The starting design is a nanobody modelled against a PaaI family thioesterase from Negativicutes. The binding outcomes here are predictions from computed structures of the pair, and nothing has been measured.

Target: MEDWPAFIKDHFSTLPFFQFMEATVVHTARGQATIKLPMKPEYSNTYGIVHGGVVTALVDMAAGVALRTLKVRIVTVEVSTNYFEPVALDEELTAEARLVQEGRKILHADVQVFTREGKLVARGKTIYYIRGEDSAEYYGGPVK

Starting nanobody: EVQLVESGGGLVQAGGSLRLSCVASGIDISNDVLAWYRQPPGNERDWVATIGLQVIGYADSVKGRFTVSRDNAKNTLYLQMNSLEPEDTATYYCWDLYEDIWGQGTLVTVSS

Here is the predicted structure of the unmutated complex.
Amino acid sequence: MEDWPAFIKDHFSTLPFFQFMEATVVHTARGQATIKLPMKPEYSNTYGIVHGGVVTALVDMAAGVALRTLKVRIVTVEVSTNYFEPVALDEELTAEARLVQEGRKILHADVQVFTREGKLVARGKTIYYIRGEDSAEYYGGPVK
Amino acid sequence: EVQLVESGGGLVQAGGSLRLSCVASGIDISNDVLAWYRQPPGNERDWVATIGLQVIGYADSVKGRFTVSRDNAKNTLYLQMNSLEPEDTATYYCWDLYEDIWGQGTLVTVSS
Repeated sequence: MEDWPAFIKDHFSTLPFFQFMEATVVHTARGQATIKLPMKPEYSNTYGIVHGGVVTALVDMAAGVALRTLKVRIVTVEVSTNYFEPVALDEELTAEARLVQEGRKILHADVQVFTREGKLVARGKTIYYIRGEDSAEYYGGPVK
Repeated sequence: EVQLVESGGGLVQAGGSLRLSCVASGIDISNDVLAWYRQPPGNERDWVATIGLQVIGYADSVKGRFTVSRDNAKNTLYLQMNSLEPEDTATYYCWDLYEDIWGQGTLVTVSS
């Protein structure tokens, strides 16, 4: 594999959850990922704004992509999200995730979530457990 | 110690330009997320511009007139403000989102 972060960027959109959410990985580098997520009417809470759970899902998705650029298989241990602004149903969110600490078995990543304009609406802190080394065979290869 | 120090504010006539600087020390801003906010006299602090890893964004009120940038070699964030209007009068603050720290602010006064 010539460039593992680029492989992750190119193949991550094939995951069923990303396709369901219509999430797009727009950038990767070692320990970094940027994801765009369009909001949809189905995401509404009782007050007519985006449900907080959608933003938290985006935090987990972005951190997961960022950490997979390290060529490790991971599982989520903790996702913590602070919400600063309500999100409109016609918004497109951008999440920027960054590796902040790389331990032997534990990875920490921070995520910043922005509106289409670039205004901060949420911040996440995440913890993941490393299960082993990753490889291309785990990513959407039907006969691989 | 982590510090952000703004400079470049002052008095300017409407239609004029200013460039604000925010010099960081104790942190490396090259992989950071930084923003400019402003507080008009007697008002709340408003978002102006953001520069992150990939994201660059502006509030509608300044889009097309202000440009945010950074110089990683100088560890400095900039805000180029053109076509200034009296409503741009405010104290301008830089904010490091990752470290959650603010600078002390620099006053910009735009006279009509």

Numbering runs sequentially along each chain, without an antibody scheme. The nanobody lies across several target strands and an adjoining loop. Its CDR2 makes backbone hydrogen bonds with the target's Glu96 and Glu117, while framework Trp47 rests on the loop from Glu117 to Lys119. CDR1 reaches the target's Arg98, Gln112 and Phe114, and CDR3 covers Leu120.

## Variant 1: Y98R

The binder's Tyr98, in CDR3, rests against the target's Arg98 and Asp110. Which way does predicted affinity move with Y98R?

Result: It stays put, and the starting design is kept. The new arginine sits near the target's like-charged Arg98 without a clear penalty, suggesting that the tyrosine's packing adds little.

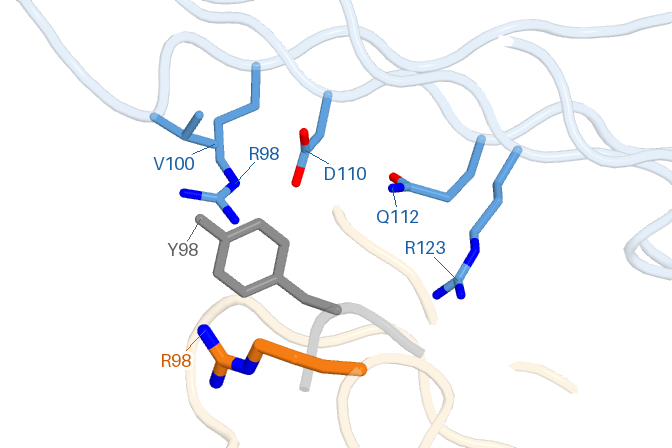
Y98R near the target's Arg98, Asp110 and Gln112, with the old side chain gray, the new one orange and target residues blue. In every panel, a dashed line is a polar contact in that particular model; the text counts only contacts that most of the models share.

## Variant 2: G52S

Gly52, in CDR2, grazes the target's Glu96. With G52S, would the modelled binder hold on more firmly?

Result: No, about as firmly, so glycine stays. Serine hydrogen-bonds to Glu96, but losses elsewhere may offset that, including the bond from the binder's Gln54 to the target's His27.

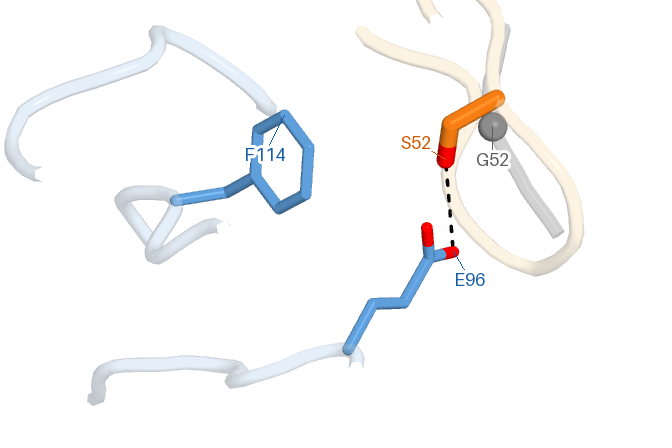
G52S beside the target's Glu96 and Phe114.

## Variant 3: Y58D and D100L

The binder's Tyr58 shares a backbone hydrogen bond with the target's Glu117, and its Asp100 brushes the target's Arg123. Is a variant with Y58D and D100L a better or worse prospect to order?

Result: Worse; predicted binding drops, with no reliable pose. Placing an acid near Glu117 or removing one near Arg123 could each be costly, but the pair cannot be separated. Neither is kept.

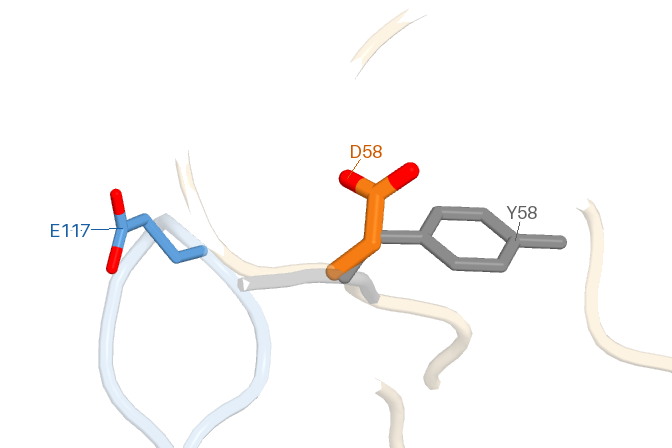
Y58D beside the target's Glu117.

## Variant 4: Y58M

Does Y58M, at that same backbone contact with the target's Glu117, help or hurt predicted binding?

Result: Neither, so tyrosine stays. Methionine preserves the bond, as might be expected of a contact made through the main chain.

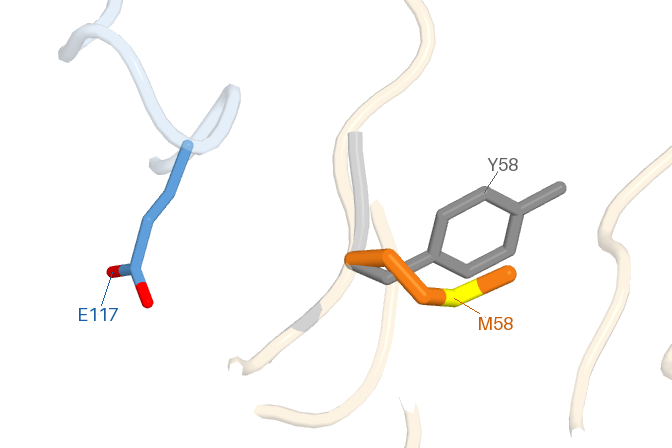
Y58M beside the target's Glu117.

## Variant 5: L97F

Leu97, in CDR3, nestles against the target's Gln112 and Leu120, and a backbone hydrogen bond links it to Arg123. What is the expected outcome of L97F?

Result: Probably diminished binding, so leucine stays. The model finds no convincing placement, perhaps because a rigid ring is too bulky here.

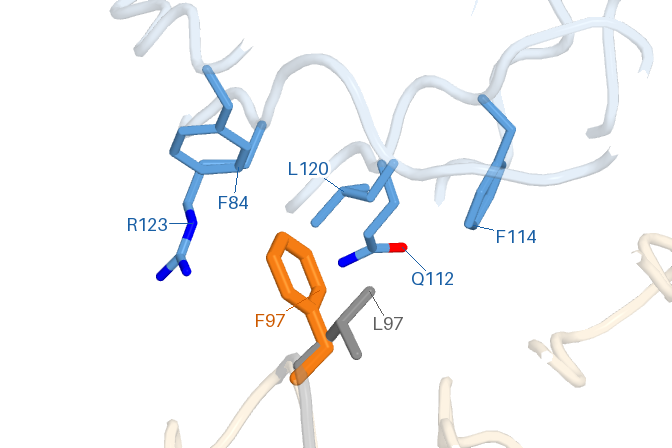
L97F among the target's Gln112, Phe114, Leu120 and Arg123.

## Variant 6: G57T

Gly57, in CDR2, lightly touches the target's Glu117 and Gly118. Where does G57T take predicted affinity?

Result: Sharply downward, with no dependable pose, and the change is dropped. Threonine may crowd the target loop or disfavor a backbone shape that glycine allows.

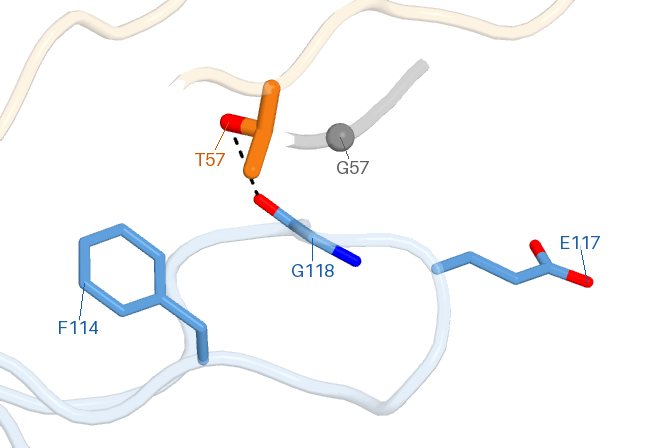
G57T near the target's Phe114, Glu117 and Gly118.

## Variant 7: L97I

The binder's Leu97 still lies against the target's Gln112 and Leu120. Would L97I give a firmer predicted hold?

Result: Yes, and this becomes the best design so far. Isoleucine keeps leucine's contacts, while the binder's Asp32 gains a salt bridge to the target's Arg98. Branching closer to the backbone may seat the binder a little differently at no cost in size.

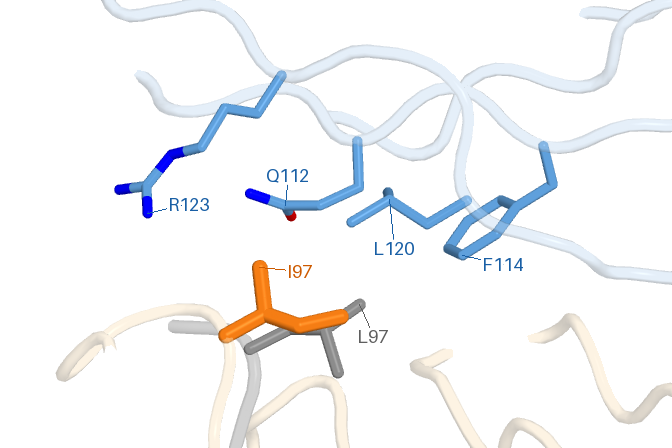
L97I among the target's Gln112, Phe114, Leu120 and Arg123.

## Variant 8: I97Y

The binder's new Ile97 contacts the target's Gln112, Leu120 and Arg123. Would I97Y be a better or worse order than the best design so far?

Result: Far worse in predicted binding, so isoleucine stays. As with phenylalanine, no trustworthy pose emerges, which points to a space suited to a compact aliphatic group.

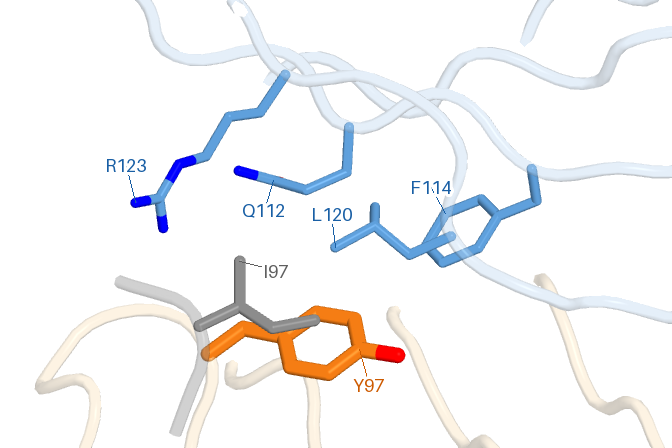
I97Y among the target's Gln112, Phe114, Leu120 and Arg123.

## Variant 9: Y58W and Y98G

The binder's Tyr58 retains its backbone bond to the target's Glu117. Its Tyr98 now hydrogen-bonds to the target's Arg98 and Gln112 and leans on Asp110. Do Y58W and Y98G together help or hurt?

Result: They help predicted binding, and both carry forward. Tryptophan keeps the backbone bond, while glycine only skims Gln112. The contacts do not explain the gain, and neither change can be credited alone.

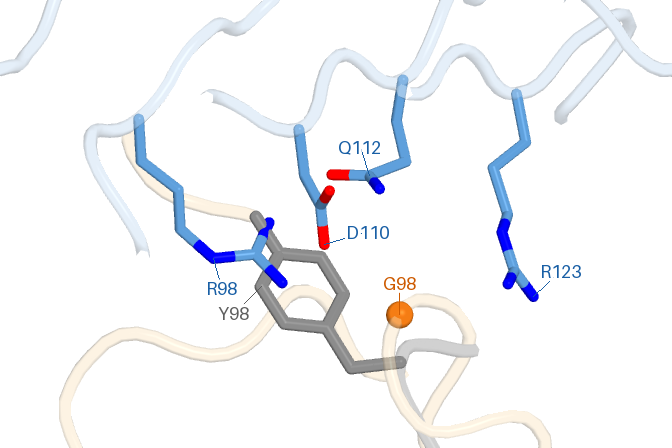
Y98G near the target's Arg98, Asp110, Gln112 and Arg123.

## Variant 10: V55L

Val55, in CDR2, fits against the target's Thr94, Glu96 and Phe114, with a backbone bond to Glu96. What should we expect from V55L?

Result: Probably unchanged binding, so valine stays. Leucine gives up packing against Thr94 and Glu96 but retains the backbone bond and Phe114, which may be the contacts that matter most.

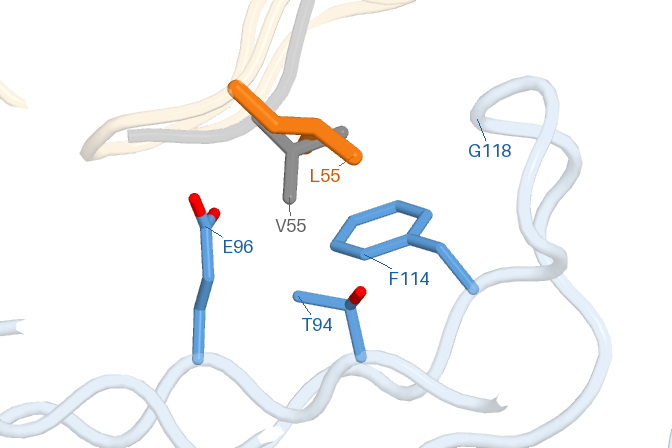
V55L near the target's Thr94, Glu96 and Phe114.

## Variant 11: V33A

Val33, in CDR1, presses on the target's Gln112 and Phe114. Which direction does predicted affinity go with V33A?

Result: Upward, making this the best design so far. Alanine keeps only Gln112, and the binder's Gln54 loses its hydrogen bond to the target's His27. However, the binder's Ile97 gains packing on Gln112, and its Gly98 forms a backbone bond to the target's Lys125. The smaller side chain may let CDR3 settle closer.

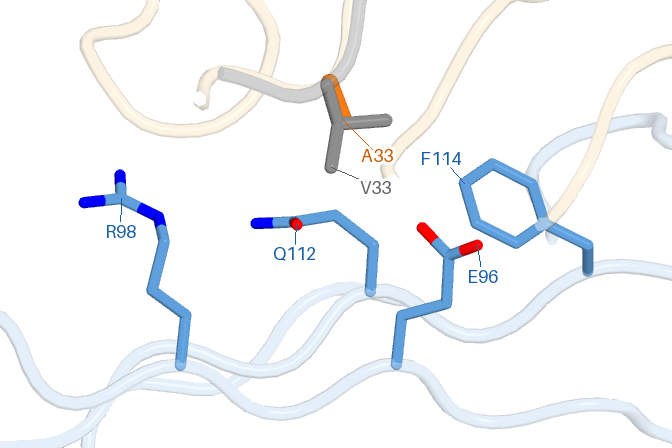
V33A near the target's Glu96, Arg98, Gln112 and Phe114.

## Variant 12: L53Y

Leu53, in CDR2, lies along the target's Glu96 and Arg98, with a backbone bond to Glu96. Would L53Y tighten the modelled grip?

Result: No, it loosens it greatly, and leucine stays. Tyrosine adds contact with the target's Gln112, but the pose shifts. The binder's Asp32 loses its salt bridge, and Gln54 and Val55 lose some packing, so the ring seems to displace more than it contributes.

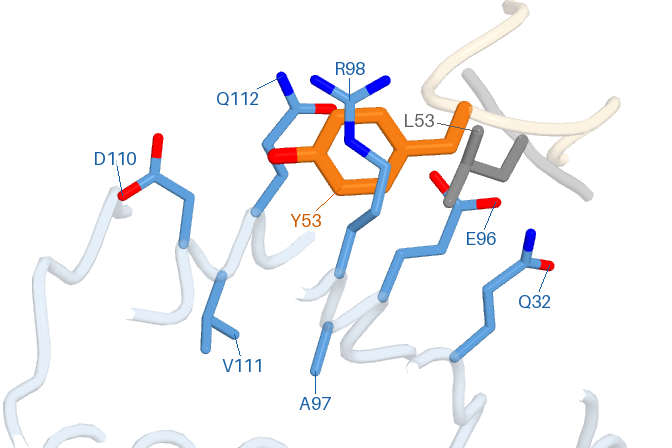
L53Y near the target's Glu96, Arg98, Asp110 and Gln112.

## Variant 13: G98D

The binder's Gly98 makes a backbone hydrogen bond with the target's Lys125. Do the predictions make G98D a better or worse variant to order?

Result: Much worse, so glycine stays. Aspartate forms a salt bridge with the target's Arg98 and a hydrogen bond with Gln112, but lands near the like-charged Asp110. The Lys125 bond disappears, as does some packing by the binder's Gln54, Trp95 and Asp100. Together, those costs probably outweigh the new bonds.

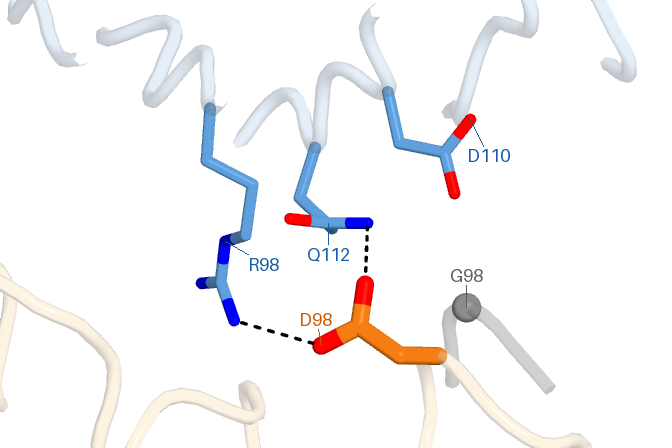
G98D among the target's Arg98, Asp110 and Gln112.

## Variant 14: G52N and G98A

The binder's Gly52 sits at the edge of contact with the target's Glu96, and its Gly98 bonds to the target's Lys125. Do G52N and G98A help or hurt?

Result: They hurt predicted binding badly, leave no credible pose and are discarded. Either might crowd the interface or restrict the backbone, though both positions have accepted side chains in earlier designs, so the cause is unclear.

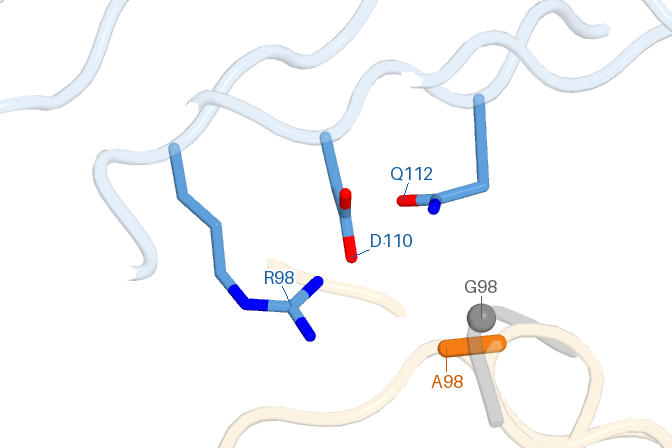
G98A near the target's Arg98, Asp110 and Gln112.

## Variant 15: N31D and Q54D

Asn31, in CDR1, now makes only glancing contact with the target's Arg98. The binder's Gln54 rests on the target's His27 and Thr34, with a backbone bond to Glu96. What is expected from N31D with Q54D?

Result: Probably much weaker binding, with no well-defined pose, so neither is kept. Aspartate at 54 may be repelled by Glu96, but N31D could also contribute.

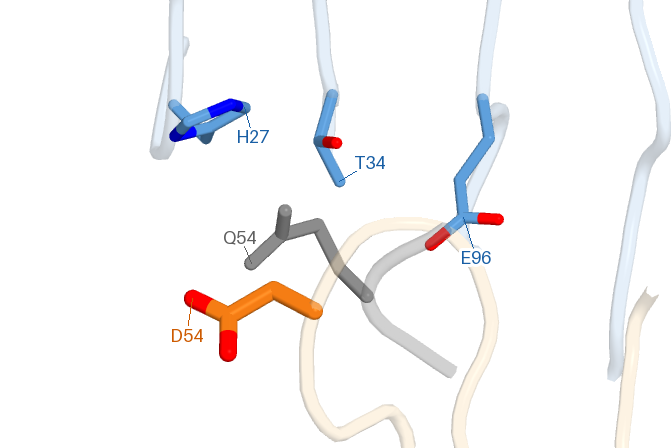
Q54D near the target's His27, Thr34 and Glu96.

## Variant 16: G52Y and W95M

The binder's Gly52 just reaches the target's Glu96, while Trp95, in CDR3, covers the target's Phe84 and Leu120. Which way do G52Y and W95M move predicted affinity?

Result: Steeply downward, and both are dropped. The model cannot place the binder with confidence. Added bulk at 52, the loss of a broad hydrophobic ring at 95, or both could be responsible.

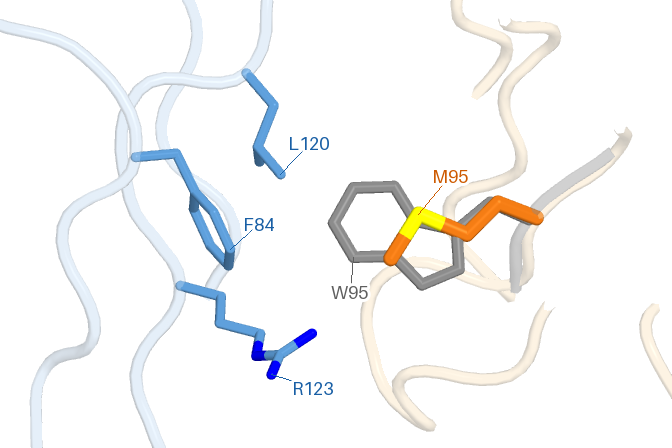
W95M laid onto the earlier design's pose, near the target's Phe84, Leu120 and Arg123.

## What this target wants

The best design overall is variant 11, carrying V33A, Y58W, L97I and Y98G. It is predicted to bind far better than the start, with moderate confidence in the modelled interface.

Final nanobody: EVQLVESGGGLVQAGGSLRLSCVASGIDISNDALAWYRQPPGNERDWVATIGLQVIGWADSVKGRFTVSRDNAKNTLYLQMNSLEPEDTATYYCWDIGEDIWGQGTLVTVSS

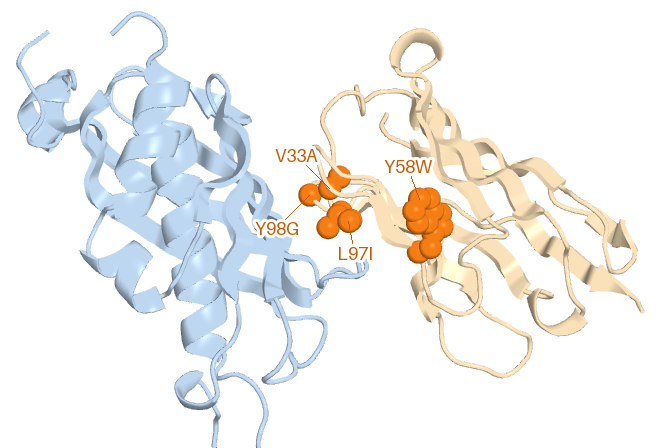
The final complex, with the target pale blue, the binder pale orange and side chains that differ from the start as orange spheres.

The predictions favor keeping the backbone hydrogen bonds from binder positions 53 to 55 to the target's Glu96, and from position 58 to Glu117. Around these, the binder's Trp47 covers the target loop, Thr50 and Val55 meet Phe114, and Trp95 spans Phe84 and Leu120. The binder's Asp32 and Asp100 pair with the target's Arg98 and Arg123, respectively.

Modest side chains suit the binder's close contacts: isoleucine at 97, alanine at 33, glycine at 57, leucine at 53, and valine or leucine at 55. Glycine or serine fits at 52, while tryptophan at 58 and glycine at 98 are supported as a pair.

The predictions argue against aromatic rings at binder positions 53 and 97, threonine at 57, and aspartate at 98. They also warn against judging a change by its new contacts alone, since these can come at the expense of the fit elsewhere.